The binder covered a largely helical surface of the target, an NYN domain-containing protein from Actinomycetes. This surface combined a hydrophobic leucine and phenylalanine with small polar residues, a proline and several charges, and the 90-residue starting minibinder met it with helix 2, helix 4 and a loop.

Target sequence: MTLYVYVDNSNIWIEGQRIQAVRTGLAPDVRTAMARQITAPWTYDFGKFYDLLCPSDQFVGRSILFGSRPPENDSIWQKVRDADFEVVTFDRSVFTNKEKQVDTALATKMLEDSFTYMKSDMGDMAVLAAGDGDFLPTIRSLQGRGLGVRVVSWKHAVSRELRDTADEFVELDPHFDYLSRPPSS

Starting binder: DDDDEDVAEMSDEEAEELVESLDSEGAIQMLLYVLDVSNKMEFDGSKPTSKELSISRNLLKVFRKMAENGYDMFSPPFIAALIEEIEQIL

This is the structural model for those sequences.
């Protein structure tokens, strides 16, 4: 069994910032933080996130992180590569809906890999670290060809349909402190 | 009833023009349409409707033009796999 890992960075990072907003008292709960678009500064440790998604006792055929942040934070993308992710990013100047562009690129890459690299007879699995319900047709396509799909997300950031359709759902919430990047000294 | 008609057959010229103008969001929607029809056949045992077949025939022309001309977002092996998938629908 080989894992193929696809990360929507904004879903993990932005929605983690909403959890931080609740923890620091800027919002009373995560639903309010989502509705009022409240965030607090927070960043996750990419190496620890990789280790959570990619257990050392399993083969990893691919690990890709898709980002929609402007290029002026290029040092953060190098930290992501240092954590053994491939990185795909988009220019801020090209499109008005960066979330759809990331979702489309992620879905396309996962579907392409599912036809060219993943082996259903070997029990290969896609790990989707994202929560958008727009991925539902994509994961259904993999499942229809006998491939496993694990969804990884914050509980509040995953659509119910995506979670219920996935072969496995891994809730990130218990790992928030482990994943939190320490502040600079 | 009037809304159940098959779509018009796309010409080769129309397919080529579409490939040249098609953005990434449109390409993924065409891809997902074909895969959704295939999944219904696999999961539900459903036969494609006449309308679904007419759309799939047009999409076959489009993906064949992608194979001939290239398309930045899709690799040649992926395009070939999609063509095979559509041919199984038809």
């Amino acid at each position: 069994m080989t894992l193929y890992v696809y990360v929507d960075n904004s879903n993990i990072w932005i929605e983690g910032q909403r959890i931080q907003a609740v923890r620091t008292g800027l919002a009373p709960d995560v639903r309010t933080a989502m509705a009022r678009q409240i965030t607090a500064p927070w960043t996750y440790d990419f190496g620890k996130f990789y280790d959570l998604l990619c257990p050392s006792d399993q083969f990893v055929g691919r690990s890709i992180l898709f980002g929609s942040r402007p290029p002026e934070n290029d040092s953060i993308w190098q930290k992501v590569r240092d954590a053994d992710f491939e990185v795909v990013t988009f220019d801020r100047s090209v499109f008005t809906n960066k979330e759809k562009q990331v979702d489309t690129a992620l879905a396309t890459k996962m579907l392409e890999d599912s036809f060219t690299y993943m082996k259903s007879d070997m029990g290969d699995m896609a790990v989707l670290a994202a929560g958008d319900g727009d991925f539902l047709p994509t994961i259904r396509s993999l499942q229809g060809r006998g491939l496993g799909v694990r969804v990884v997300s914050w509980k509040h950031a995953v659509s119910r349909e995506l979670r219920d359709t996935a072969d496995e759902f891994v809730e990130l919430d218990p790992h928030f402190d482990y994943l939190s990047r320490p502040p600079s000294s | 009833d009037d809304d159940d008609e098959d779509v018009a057959e796309m010409s080769d010229e129309e397919a080529e023009e579409l490939v040249e103008s098609l953005d990434s969001e449109g390409a993924i929607q065409m891809l997902l349409y074909v895969l959704d029809v295939s999944n219904k056949m696999e999961f539900d045992g459903s036969k494609p409707t006449s309308k679904e077949l007419s759309i799939s025939r047009n999409l076959l022309k489009v993906f064949r033009k992608m194979a001939e001309n290239g398309y930045d977002m899709f690799s040649p092996p992926f395009i070939a796999a999609l063509i095979e998938e559509i041919e199984q629908i038809l």

All structures and binding outcomes were computed rather than measured. The parent in each round was the best design up to that point.

## Round 1: Q29I and M73I

Versus the parent, the variant with Q29I and M73I was predicted to be the weaker binder. Binder Q29, on helix 2, had no consistent partner, while loop residue M73 lay against target T104 and T108. The variant could not be placed reliably on the target. Branched isoleucine may have fitted less well than flexible methionine, but neither substitution was tested alone, and both were dropped.

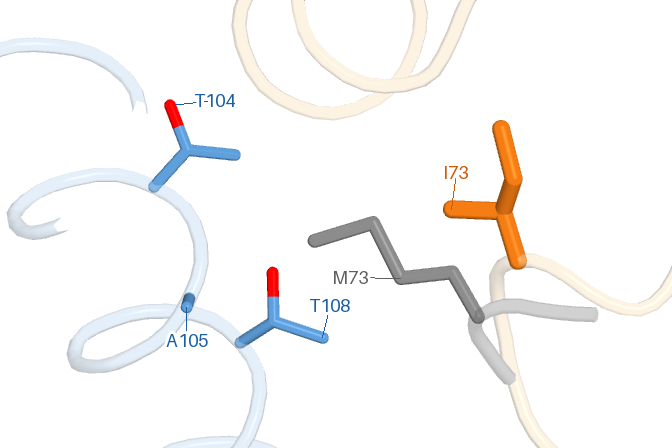
M73I beside target T104 and T108, with the old side chain gray, the new one orange and target residues blue. Only one of the repeated predictions is pictured each time, with dashes for its possible hydrogen bonds; some don't hold up in repeat predictions, and the text doesn't count them.

## Round 2: N39Q

Once N39Q was made, the modelled interaction with the target was undermined. Binder N39, on helix 2, had grazed target P137, R140, S141 and G144. Glutamine kept the amide but added a carbon, perhaps too much length for this spot. No dependable binding position emerged, and N39 stayed.

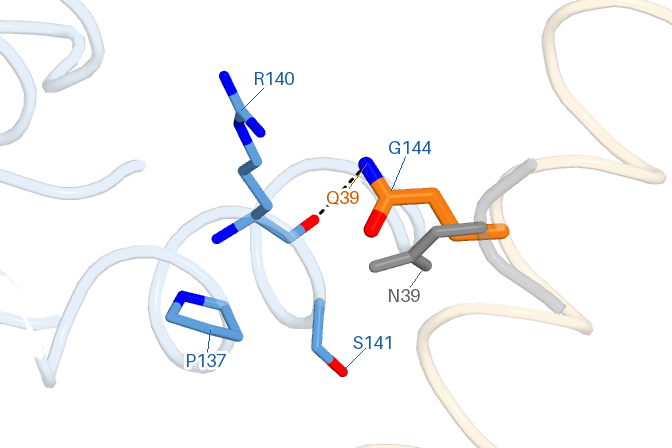
N39Q near target P137, R140, S141 and G144.

## Round 3: L32R and F43Q

The predicted effect of L32R with F43Q on binding was detrimental. On binder helix 2, L32 had rested on target P137, and F43 on target Q143 and G144. The variant's placement was uncertain. Both substitutions made hydrophobic side chains polar, and a charge plausibly suited the proline ring poorly, though the blame could not be divided. Neither was kept.

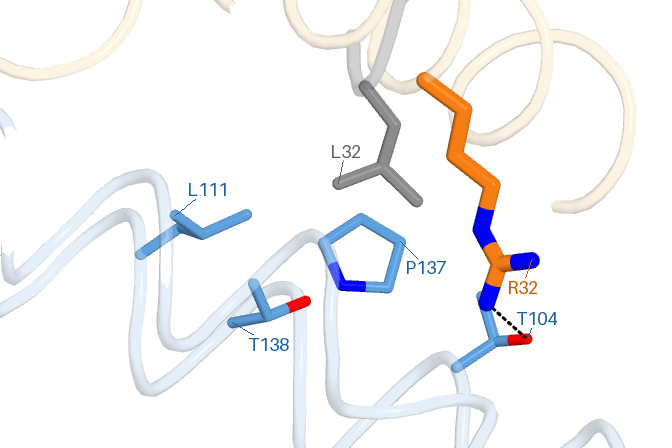
L32R among target T104, L111, P137 and T138.

## Round 4: S75N

Had the binder taken on S75N, the expected result would have been a loss of binding strength. Binder S75, in the loop, had formed a hydrogen bond with target E112, whereas the variant found no convincing fit. Asparagine can also donate hydrogen bonds, so the short reach of serine may have been what mattered. S75 was retained.

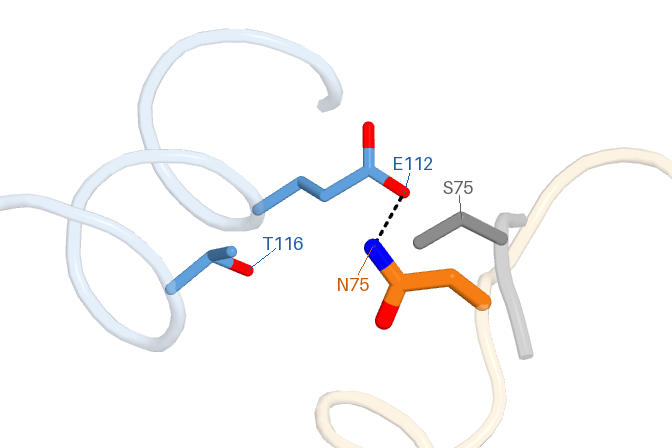
S75N beside target E112 and T116.

## Round 5: I28L

The prediction for I28L was a far better binder. On binder helix 2, I28 had touched target T104 and T108, while L28 sat against T104 and A107. Binder M73 also lost its contact with target T104. Moving the side-chain branch one carbon outward probably helped it settle over the small alanine, and leucine also tends to favor helices. This variant became the parent.

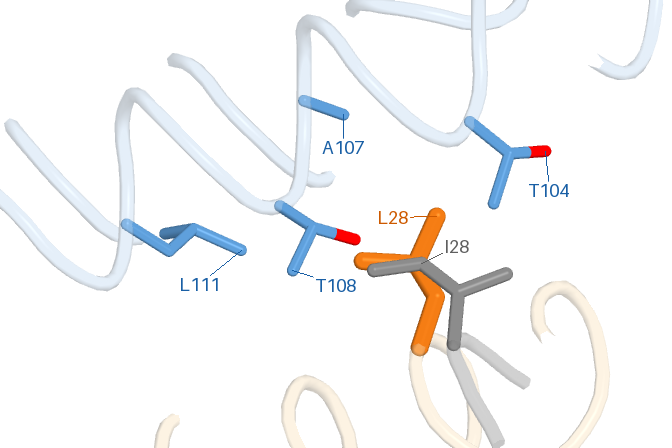
I28L among target T104, A107, T108 and L111.

## Round 6: F78R

Versus the new parent, F78R was predicted to bind far more weakly. From binder helix 4, F78 had spanned target L111, E112 and F115. With arginine there was no reliable model of the complex. Although it might have paired with target E112, losing a ring over two hydrophobic residues apparently mattered more, and F78 stayed.

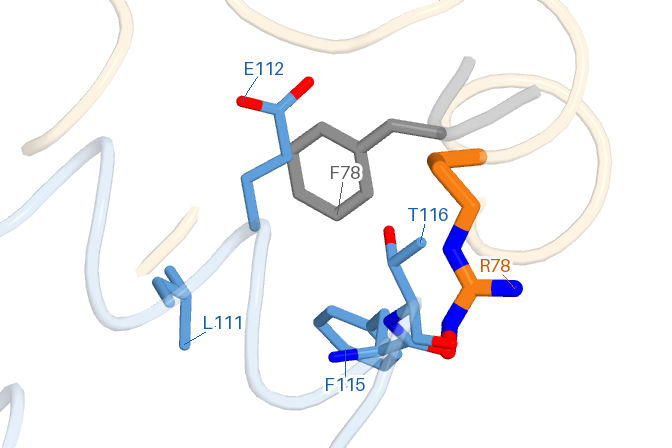
F78R facing target L111, E112 and F115.

## Round 7: E25L and F74E

Once E25L and F74E were made, the computed interaction was severely undermined. Binder E25, on helix 2, had lain along target K100, and loop residue F74 against target T108. The variant had no clear position on the target. Removing the acid beside the lysine could have hurt, as could adding one near target E112. Both substitutions were discarded.

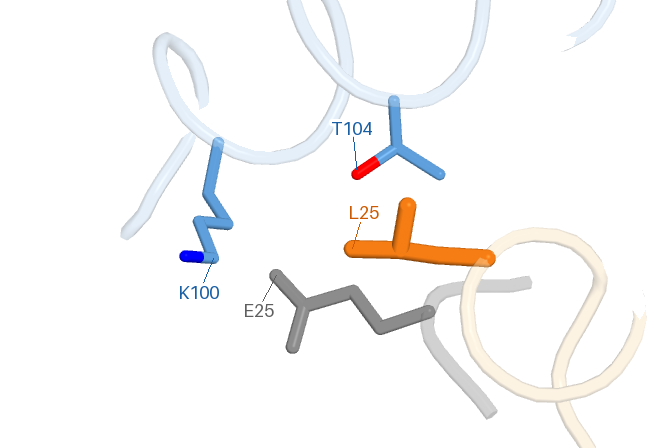
E25L near target K100 and T104, with the variant overlaid on the parent's position.

## Round 8: F74L and L82I

The effect of F74L with L82I on predicted binding was favorable. In the binder loop, L74 only brushed target T108, where F74 had made fuller contact. On helix 4, I82 met target F115 as L82 had. Binder E85 gained a contact with F115, while binder L31 and M73 lost theirs with target L111 and T108, respectively. The binder may have shifted toward F115, but neither substitution could be credited alone. Both were carried forward.

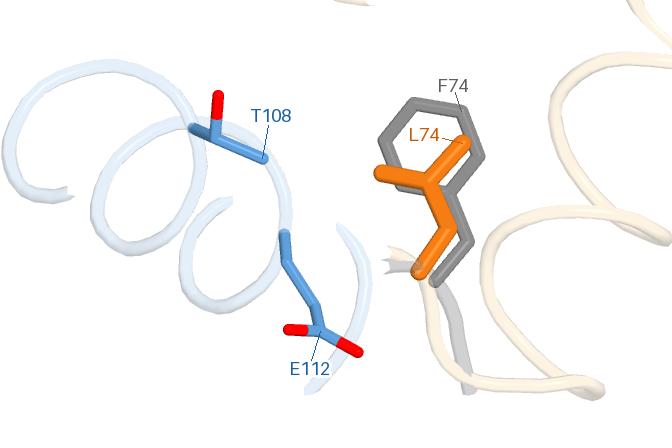
F74L beside target T108 and E112.

## Round 9: L32Y and E85D

Adopting L32Y and E85D would have cost binding strength, according to the prediction. Binder Y32 kept the leucine's contacts with target L111 and P137 and added a hydrogen bond to T138, while binder L35 gained contact with L111. On helix 4, E85 had leaned on target F115, but the shorter D85 only skimmed F115 and R145. Either that loss or the tyrosine's bulk may have outweighed the new bond. The parent stood.

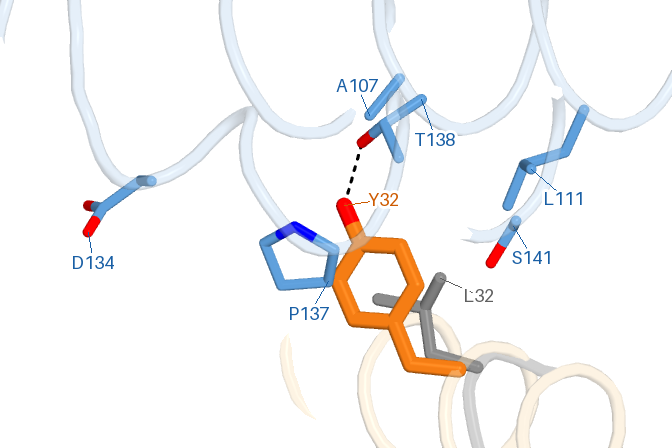
L32Y among target L111, P137 and T138.

## Round 10: L31R

L31R came out as a far worse binder in the modelling. Binder L31, on helix 2, had made only glancing contact with target T108. R31 instead formed hydrogen bonds with target T39, including its backbone, and the binder sat differently. The new bonds therefore belonged to another arrangement, suggesting that the original one accommodated arginine poorly. The substitution was dropped.

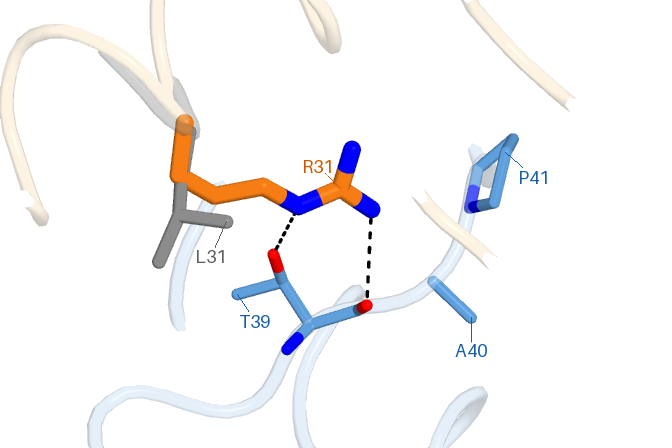
L31R near target T39, A40 and P41, with the parent overlaid on the variant's position.

## Round 11: L28S and N39L

Versus the parent, the variant with L28S and N39L was predicted to be much the weaker binder. Binder L28 had covered target T104 and A107, while N39 by now touched target G144 and hydrogen-bonded to the backbone of S141. The variant could not be positioned with confidence. Serine offered little nonpolar surface, and a leucine side chain could not form that bond, so either might have been responsible. Neither was kept.

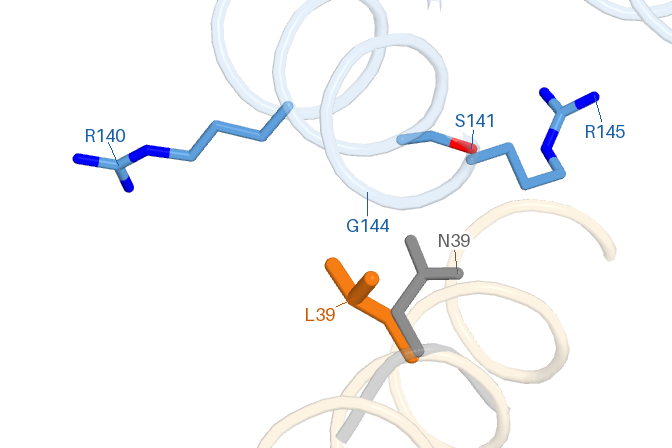
N39L near target S141 and G144, with the variant overlaid on the parent's position.

## Round 12: L31I and F43R

Once L31I and F43R were made, the predicted interaction was strengthened. Binder position 31 exchanged a faint contact with target T108 for a faint one with L111. At position 43, neither the parent's phenylalanine nor the arginine engaged the target consistently. The contacts did not explain the gain. Both substitutions entered the parent.

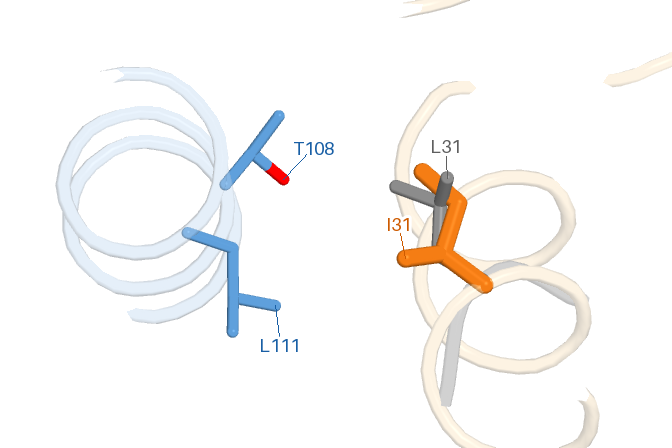
L31I beside target T108 and L111.

## Round 13: L35Y and E85F

The computed effect of L35Y with E85F on binding was strongly detrimental. Binder L35, on helix 2, had contacted target F115 and S141, and tyrosine reached L111 and R145 as well. Binder F85 stayed against F115 as E85 had, but I82 lost its hold there. Two added rings may have crowded the space around the target's phenylalanine, and the pair was set aside.

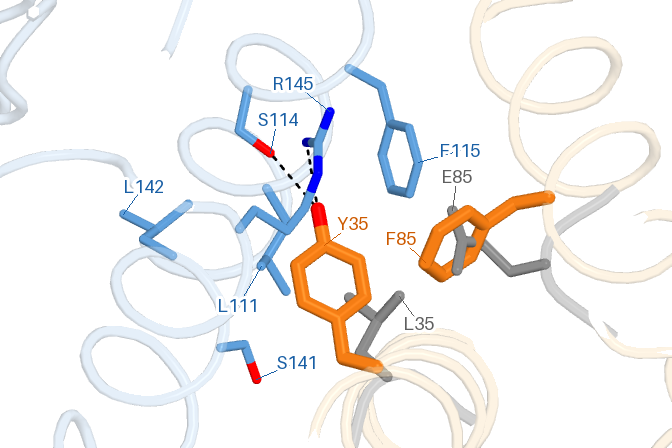
L35Y and E85F around target L111, F115, S141 and R145.

## Round 14: F78V and A81E

Had the binder taken on F78V and A81E, a large loss of binding would have been expected. On helix 4, V78 reached only target E112, giving up L111 and F115, while E81 put an acid against F115 in place of a methyl group. The hydrogen bond from binder S75 to target E112 also disappeared. Poorer hydrophobic cover, from either substitution or both, was the likely cause. The parent was unchanged.

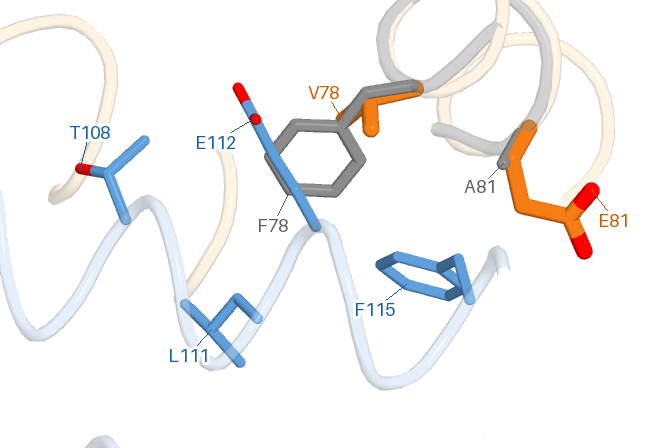
F78V and A81E facing target L111, E112 and F115.

## Round 15: S24L

S24L was predicted to be a roughly neutral change. Binder S24, on helix 2, had scarcely reached target T104, whereas leucine lay across T104, A105 and T108. The added contact brought no evident benefit, for reasons the structure left unclear, and S24 stayed.

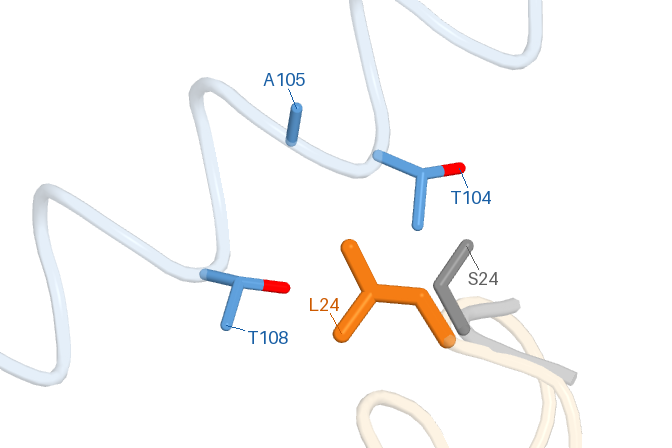
S24L beside target T104, A105 and T108.

## The resulting design and the target's preferences

The best design came from round 12. It carried I28L, L31I, F43R, F74L and L82I, and was predicted to bind far better than the start, with a confidently modelled interface.

Final binder: DDDDEDVAEMSDEEAEELVESLDSEGALQMILYVLDVSNKMERDGSKPTSKELSISRNLLKVFRKMAENGYDMLSPPFIAAIIEEIEQIL

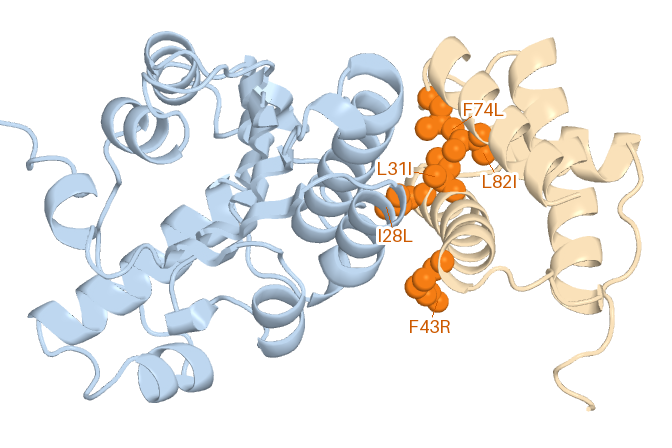
The final complex, with the target pale blue, the binder pale orange and side chains that differ from the start as orange spheres.

The predictions favored hydrophobic cover over target L111 and F115, supplied by the binder's aromatic F78, small A81 and aliphatic L32, L35 and I82, with the long side chain of E85 alongside. Leucine at binder position 28, against target T104 and A107, gave the only gain traced to a single substitution. Around this core, the favored binder residues were polar: S75 bonding to target E112, E25 lying along K100 and bonding to T104, and N39 beside G144.

The predictions argued against arginine at binder positions 31 and 78, and against lengthening N39 to glutamine or S75 to asparagine. Less directly, paired substitutions cautioned against shrinking positions 28 and 78, placing charges at 32, 74 or 81, and adding aromatic bulk at 32, 35 or 85. Extra contacts alone were a poor guide to predicted binding on this surface.